# Side-chain replacements in a nanobody against bacterial translation initiation factor IF-3

The starting design was a 118-residue nanobody modelled against a mostly helical surface of IF-3. Binding was judged by scoring predicted interfaces, so all structures and outcomes were computed, not measured.

Target sequence: MELARRVGLDLVEISPNAEPPVCKVMDFGKYKYEIQKKAQEAKKKQKVVEIKEIKIRPNIAEGDYGVKLKNARKFIAEGNKVRVSLQFKGREITHNELGFAVIQKFKADMSDVAKVELEPKLEGKQIFLVIIPN

Starting binder sequence: QVQLQESGGGLVQPGGSLRLSCAASGFTISNSNLSWVRQAPGEGREWVSSIFSSDNKPYYADSVKGRFTIARDNVKNTLYLLMDSLKSDDTAVYYCARMDLGTGSGSWGQGTQVTVSS

The two are predicted to dock like this:
């Protein structure tokens, strides 16, 4: 029975294999609106995940290290990825293994709130670490 | 006159243990950032472990975590690396280093050879 014609609603085809929804009367205008509304609300609730960069020097002072760590913790708490980069200047690259010590310390100090997406890796004159929220 | 002298290396079988020592002079290790770094034959230098004066916490490379222990003896002014469950991949010259906060480099010892061979 195609009830939708009689009441000005869109037709829902009756299927012998569908139980008991095959007799539903449906307003496709309302249905389409509800789908669009859900999509719009989901888009508004979607957080933008950013990649925040934190730059560290191999010879970073203790106080500045604490500031960088605090900022990294804030970014992680906000749901962002954090890319930690350690830049070498001039002759510093010849002892890049000491830079690994600093960035590994940073990784360990963040381990209570973040997990590692990219392990520390030397590329050019920089070591990179990427961490994400737990 | 900063000096670092490593000792305690040697030949050991796989699964064995060694304790490396790094005697320091010209500075106080309790106030210093200290590292162990190793260099295998034909390889670049690899960071192994550090202890930082800011928090006095040990840090380890993933390749040695759970097997190696870094420790300080402030009375003897000596840094140690206790190495357990040694593997052939641990064969290297091991260096003790004081990290220089001003230049991003460090003072180094002469190294001690560790050889893990069956």
């Amino acid at each position: 029975m195609e009830l939708a014609r009689r009441v000005g609603l869109d037709l829902v085809e009756i299927s012998p294999n569908a139980e008991p929804p095959v007799c539903k009367v449906m307003d496709f205008g309302k249905y389409k609106y509800e789908i669009q509304k859900k999509a719009q609300e989901a888009k508004k609730k979607q957080k933008v995940v950013e990649i925040k960069e934190i730059k560290i020097r191999p010879n970073i002072a203790e106080g500045d290290y604490g500031v960088k760590l605090k900022n990294a913790r804030k970014f992680i708490a906000e749901g962002n990825k954090v890319r930690v980069s350690l830049q070498f200047k001039g002759r510093e690259i010849t002892h890049n293994e000491l830079g690994f010590a600093v960035i590994q310390k940073f990784k360990a100090d963040m381990s209570d709130v973040a997990k590692v997406e990219l392990e520390p890796k030397l590329e050019g004159k920089q070591i990179f670490l990427v961490i994400i929220p737990n | 006159q900063v000096q670092l002298q490593e000792s305690g290396g040697g030949l050991v079988q796989p699964g064995g243990s060694l304790r490396l020592s790094c005697a320091a002079s010209g500075f106080t290790i309790s106030n210093s950032n200290l590292s162990w770094v190793r260099q295998a034959p034909g390889e670049g230098r690899e960071w192994v472990s550090s202890i930082f004066s800011s928090d006095n916490k040990p840090y380890y490379a993933d390749s040695v975590k759970g097997r190696f222990t870094i420790a300080r003896d402030n009375v003897k002014n000596t840094l140690y690396l206790l190495m357990d469950s040694l593997k052939s991949d641990d064969t290297a010259v091991y260096y003790c280093a004081r990290m220089d906060l001003g230049t991003g480099s460090g003072s180094w010892g002469q190294g001690t050879q560790v050889t893990v061979s069956s």

Numbering is sequential along each chain, not by an antibody scheme. In the binder's framework, Val37, Arg45, Trp47 and Trp108 gathered around target Glu97, and Asp62 paired with target Lys107. From CDR2, Phe52 lay against target Ala101 and Lys105, Asp55 formed a salt bridge with that lysine, and Tyr59 hydrogen-bonded to target Asp109. Met99 of CDR3 rested on target Leu98.

## 1. F52M, S54D, D55E

These replacements gave a far worse predicted binder than the starting design, the initial baseline. The variant could not be placed reliably. Exchanging the binder's Phe52 ring for a flexible chain may have loosened packing against target Ala101 and Lys105.

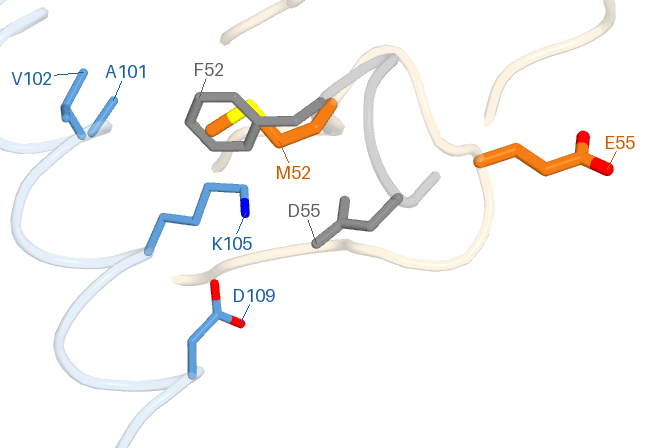
F52M and D55E overlaid on the baseline pose, with old side chains gray, new ones orange, and target Ala101, Val102, Lys105 and Asp109 blue. The close-ups each come from a single predicted structure, whose polar contacts are dashed; only those that persist from model to model count as bonds in the text.

## 2. F52L, D55L

The binder with F52L and D55L was expected to bind far less avidly than the baseline. No dependable pose emerged. Leucine could reproduce neither the flat face of binder Phe52 nor the charge that paired binder Asp55 with target Lys105, and either loss may have mattered.

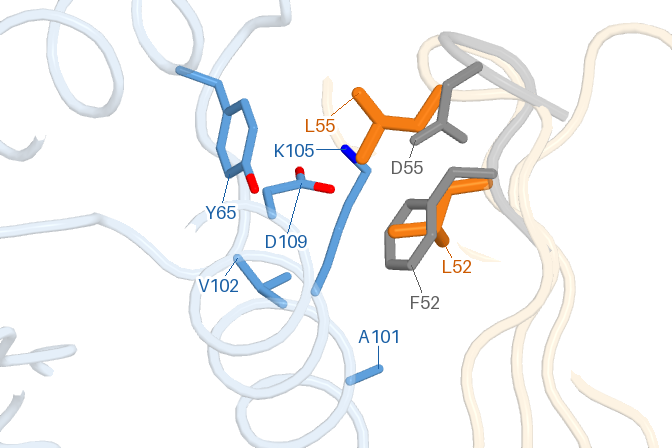
D55L and F52L overlaid on the baseline pose, beside target Tyr65, Ala101, Val102, Lys105 and Asp109.

## 3. F52Q, G104Y

With F52Q and G104Y, predicted binding deteriorated sharply, and the pose was uncertain. A polar amide replaced the binder's Phe52 ring, while a bulky ring replaced binder Gly104, which had only grazed target Asn59. Lost packing and crowding were both plausible causes.

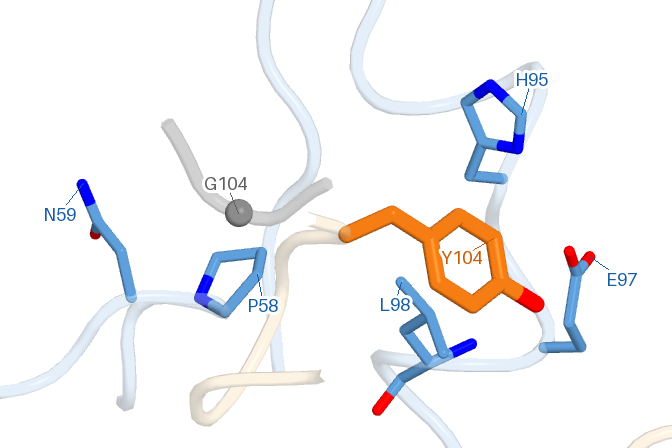
G104Y overlaid on the baseline pose, near target Pro58, Asn59, His95, Glu97 and Leu98.

## 4. F52A, Y59F, G104A

Between this design and the baseline, the computed advantage lay heavily with the baseline. New contacts could not be assigned, but the binder had given up both its Phe52 ring and the Tyr59 hydroxyl, the likely hydrogen-bond donor to target Asp109.

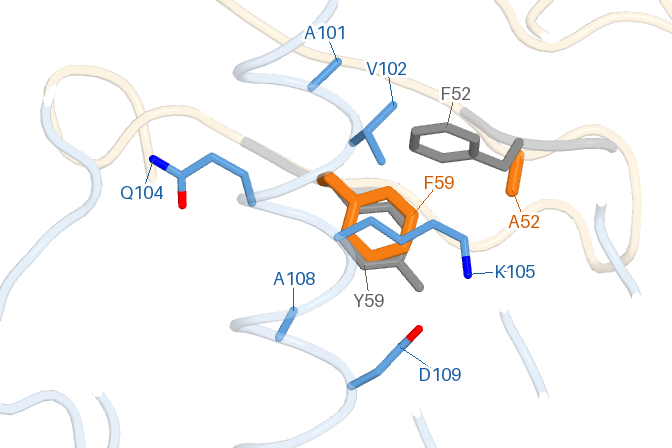
Y59F and F52A overlaid on the baseline pose, facing target Ala101, Lys105, Ala108 and Asp109.

## 5. S50M, D55Y, L101T

By the model's reckoning, this variant was a far weaker binder than the baseline. Without a trustworthy pose, the cause remained open. D55Y removed the charge that paired with target Lys105, and methionine may have been too large where binder Ser50 had brushed target Ala101.

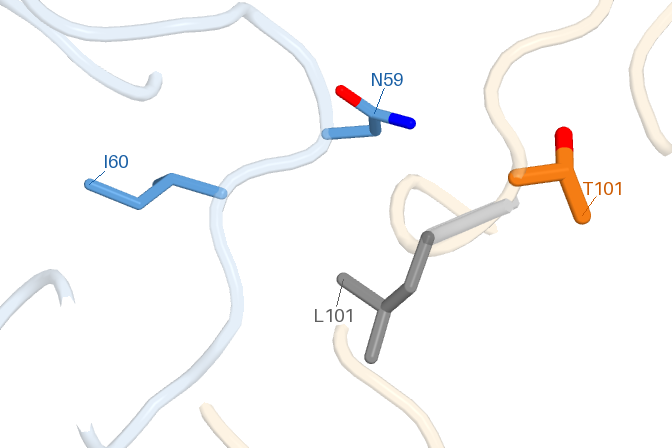
L101T beside target Asn59 and Ile60.

## 6. D55Y, K57N, Y59K

Together, these replacements made a far worse predicted binder, with no settled placement. Binder Lys57 had lacked a steady partner, so the likelier costs were the loss of its neighbours' contacts: Asp55 with target Lys105, and Tyr59 with target Lys105, Ala108 and Asp109.

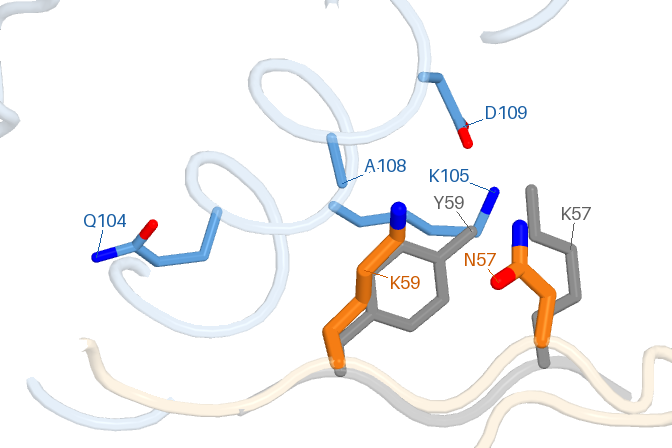
Y59K and K57N overlaid on the baseline pose, with target Gln104, Lys105, Ala108 and Asp109.

## 7. I29F, S105D, G106A

This design was expected to bind more avidly than the baseline, and all three replacements were carried forward. Binder Ala106 packed against target His95, whereas the glycine had only skimmed target Leu98. Binder Phe29 and Asp105 made no lasting contact. Elsewhere, binder Phe52 reached target Val102 and binder Tyr59 gained a hydrogen bond to target Lys105, although binder Arg45 lost its salt bridge to target Glu97. The added methyl group may have improved the seating.

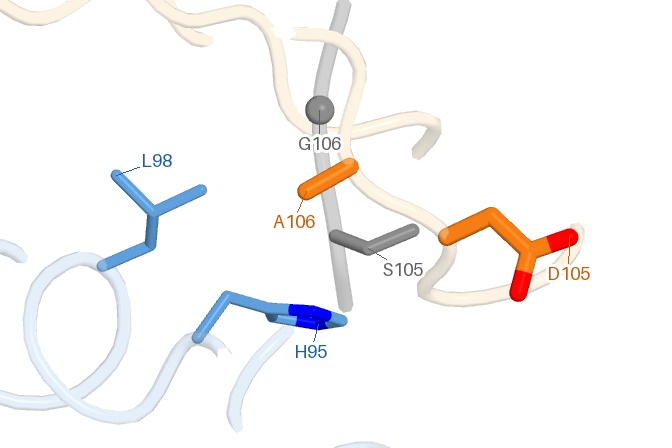
G106A and S105D near target His95 and Leu98.

## 8. S35H, D105T

With S35H and D105T, predicted binding improved, and this design became the baseline. Binder Ser35 had scarcely reached target Leu98, but histidine packed against it. Binder Thr105 made only glancing contact with target His95, so better coverage of the hydrophobic leucine seemed the likelier contribution.

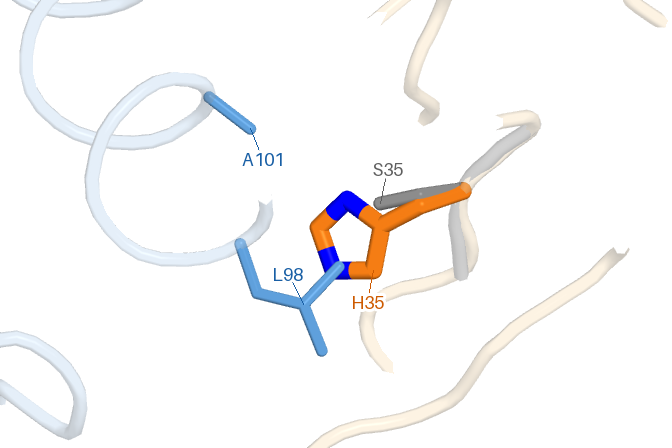
S35H beside target Leu98 and Ala101.

## 9. H35S, A106G

Against these two reversions, the baseline held a large predicted advantage. Packing on target Leu98 and His95 dwindled to light touches at the replaced positions. The pose shifted, and binder Ala97 also left target Leu98, suggesting that the smaller residues underfilled this region.

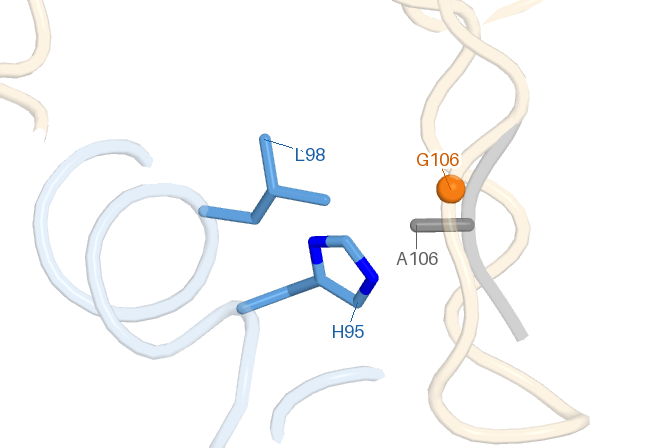
A106G beside target His95 and Leu98.

## 10. H35S, F52W

The model rated the H35S, F52W variant a far weaker binder than the baseline. Binder Trp52 kept the phenylalanine's partners, but the pose moved, and binder positions 35 and 97 no longer packed against target Leu98. This pointed toward the missing histidine without clearing the larger ring.

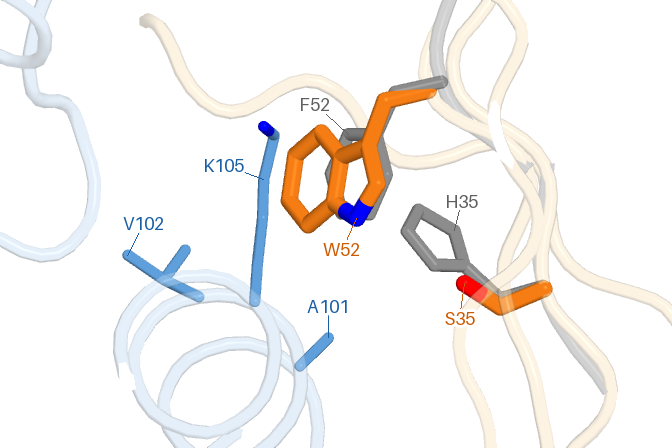
F52W and H35S with target Ala101, Val102 and Lys105, the old binder overlaid on the new pose.

## 11. H35V, F52Q, A106L

These replacements yielded a far worse predicted binder whose position could not be established. They simultaneously altered the side chains facing target Leu98, Ala101 and His95, so none could be singled out.

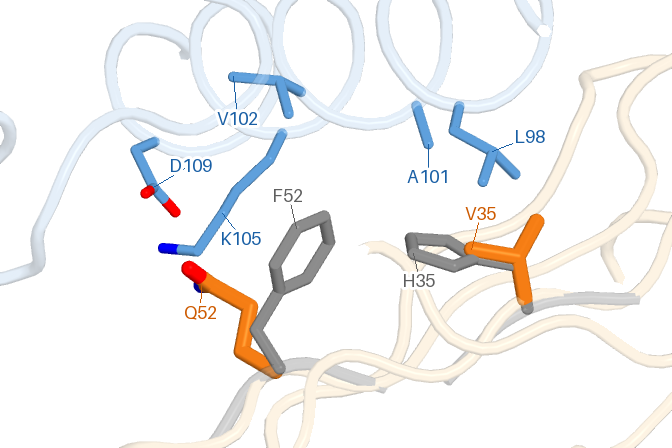
F52Q and H35V overlaid on the baseline pose, with target Leu98, Ala101, Val102, Lys105 and Asp109.

## 12. S53G, L101T

The binder with S53G and L101T was expected to bind more avidly than the baseline and replaced it. Binder Gly53, like the serine, had no steady target contact, and binder Thr101 kept the leucine's packing and backbone hydrogen bond with target Asn59. Nearby, binder Lys57 gained a salt bridge to target Asp109. Binder Asp55 left that like-charged aspartate and gave up its pairing with target Lys105. Glycine may have let CDR2 adopt a better charge arrangement, although its effect was not isolated.

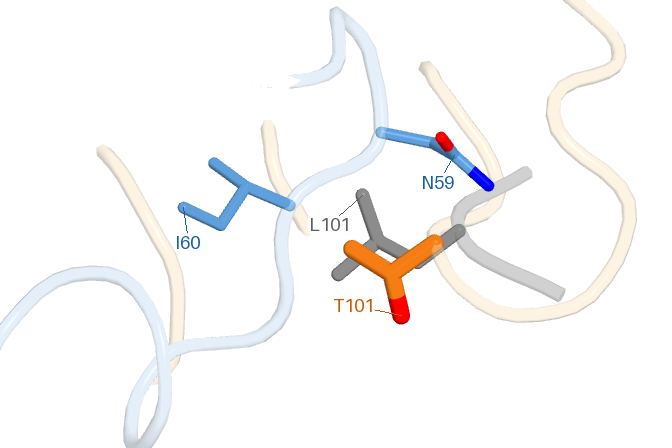
L101T with target Asn59 and Ile60.

## 13. F52S, D100M

With F52S and D100M, modelled binding deteriorated steeply. Binder Ser52 hydrogen-bonded to target Lys105 but lost the ring's packing across target Ala101, Val102 and Lys105, apparently a poor exchange. Binder Met100, like the aspartate, merely grazed target Asn59, on which binder Thr101 lost its hold.

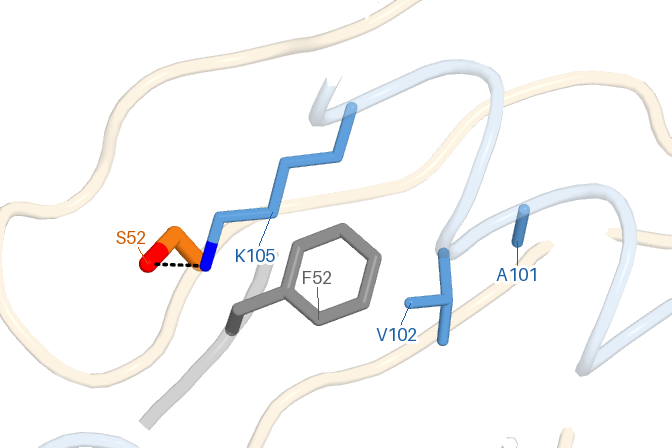
F52S facing target Ala101, Val102 and Lys105.

## 14. G53S, T101L, A106G

Between these reversions and the baseline, the computed advantage went to the baseline. Binder Leu101 still held target Asn59, and binder Gly106 traded packing on target His95 for a backbone hydrogen bond. Target Asp109 lost its salt bridge with binder Lys57 and again lay near binder Asp55, which plausibly contributed.

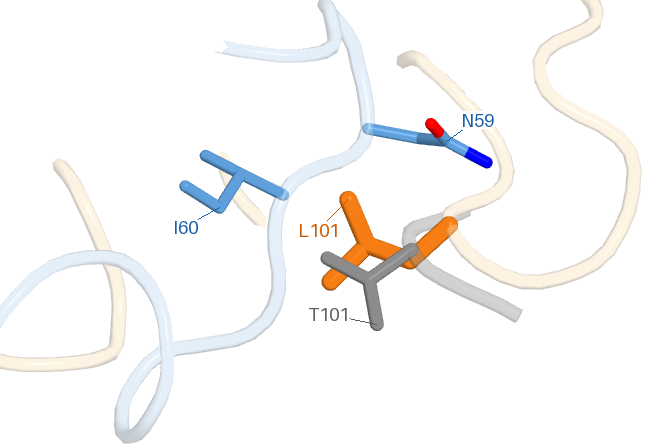
T101L beside target Asn59 and Ile60.

## 15. H35F, Y59E

By the model's estimate, this variant bound far more weakly than the baseline. Binder Phe35 still covered target Leu98 and also reached target Ala101. Binder Glu59, however, lost the tyrosine's hydrogen bonds and much of its packing, and placed a negative charge near target Asp109. It was therefore the more probable cause.

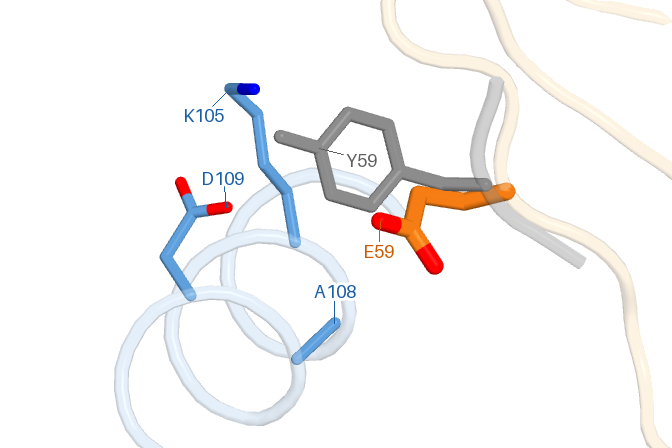
Y59E with target Lys105, Ala108 and Asp109.

## 16. H35S, T101L, T105V

This combination gave a far worse predicted binder. Binder Ser35 barely reached target Leu98, binder Leu101 lost the backbone hydrogen bond to target Asn59, and binder position 105 remained without a steady partner. Binder Phe52 and Tyr59 also lost contacts, suggesting a general loosening.

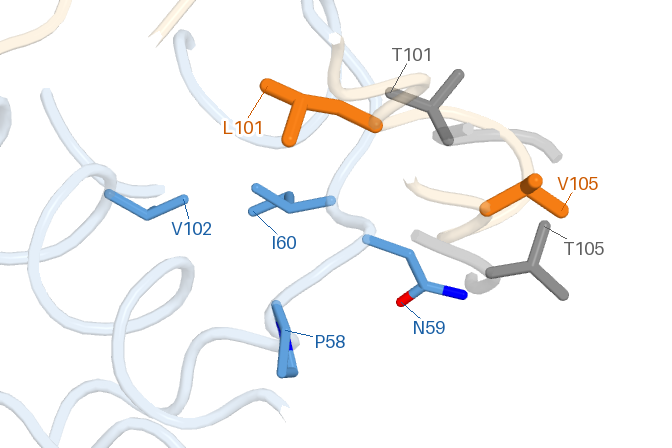
T101L and T105V with target Pro58, Asn59, Ile60 and Val102.

## 17. F52W, M99Y, A106L

The binder with these replacements was expected to bind far less avidly than the baseline. Binder Tyr99 added contact with target Asn59, and binder Leu106 with target Leu98. Yet binder Trp52 lost target Ala101, and binder Ala97, Thr101 and Trp108 also gave up contacts. The extra bulk may have displaced neighbours that already fitted.

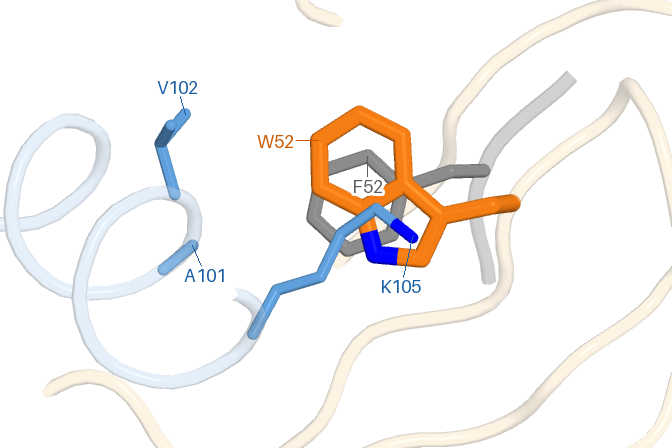
F52W with target Ala101, Val102 and Lys105, the old binder overlaid on the new pose.

## 18. F52L, G102T

Compared with F52L and G102T, the baseline kept a large predicted advantage. Binder Leu52 lay against target Tyr65 and Lys105, leaving target Ala101 and Val102, while binder Thr102, like the glycine, only brushed target Asn59. New hydrogen bonds to target Ile60 and Glu62 apparently did not offset the lost packing and the broken salt bridge from binder Lys57.

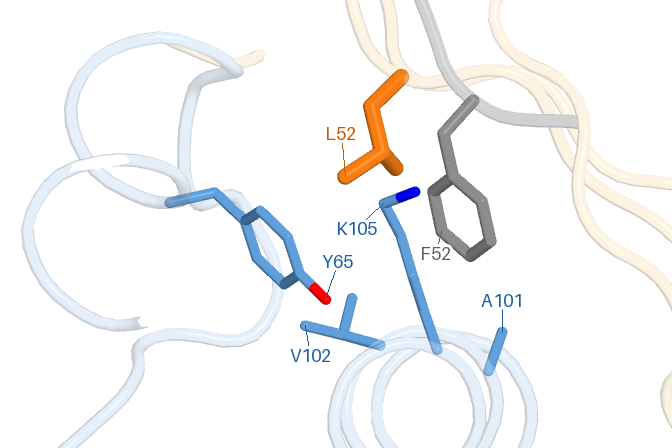
F52L among target Tyr65, Ala101, Val102 and Lys105.

## The final design and what the target favored

Design 12 was the best overall and was predicted to bind far better than the start, with a confidently modelled interface. It carried I29F, S35H, S53G, L101T, S105T and G106A.

Final binder sequence: QVQLQESGGGLVQPGGSLRLSCAASGFTFSNSNLHWVRQAPGEGREWVSSIFGSDNKPYYADSVKGRFTIARDNVKNTLYLLMDSLKSDDTAVYYCARMDTGTGTASWGQGTQVTVSS

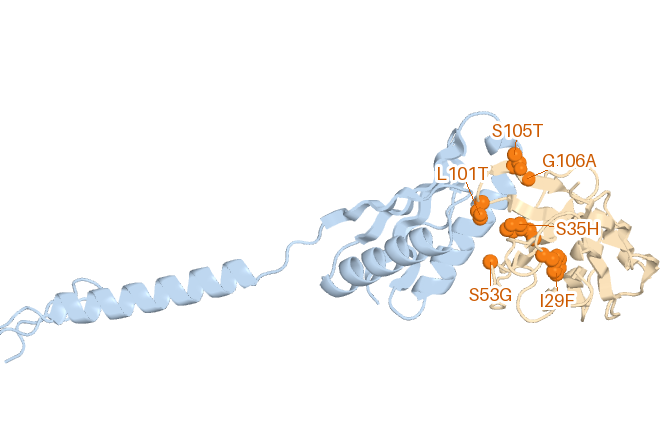
The final complex, with the target pale blue, the binder pale orange and side chains differing from the start as orange spheres.

Because replacements always came in groups, preferences at single positions were inferred. The predictions favored close coverage of target His95 and Leu98 by binder His35, Ala97, Met99, Ala106 and Trp108. Further along the helix, they favored binder Phe52 across target Ala101, Val102 and Lys105, and binder Tyr59, whose ring and hydroxyl suited both packing and hydrogen bonding at target Lys105 and Asp109. That aspartate was best met by a positive charge, binder Lys57, in a loop containing Gly53. The backbone of binder Thr101 held target Asn59, while the binder's framework residues Val37, Arg45, Trp47 and Asp62 supplied further contacts but were never varied.

The predictions disfavored every design that replaced binder Phe52, Tyr59 or, once present, His35 or Ala106. They argued against negative charge near target Asp109, against added bulk at binder positions 52, 99 and 106 together, and against trading snug packing on the helix for scattered hydrogen bonds.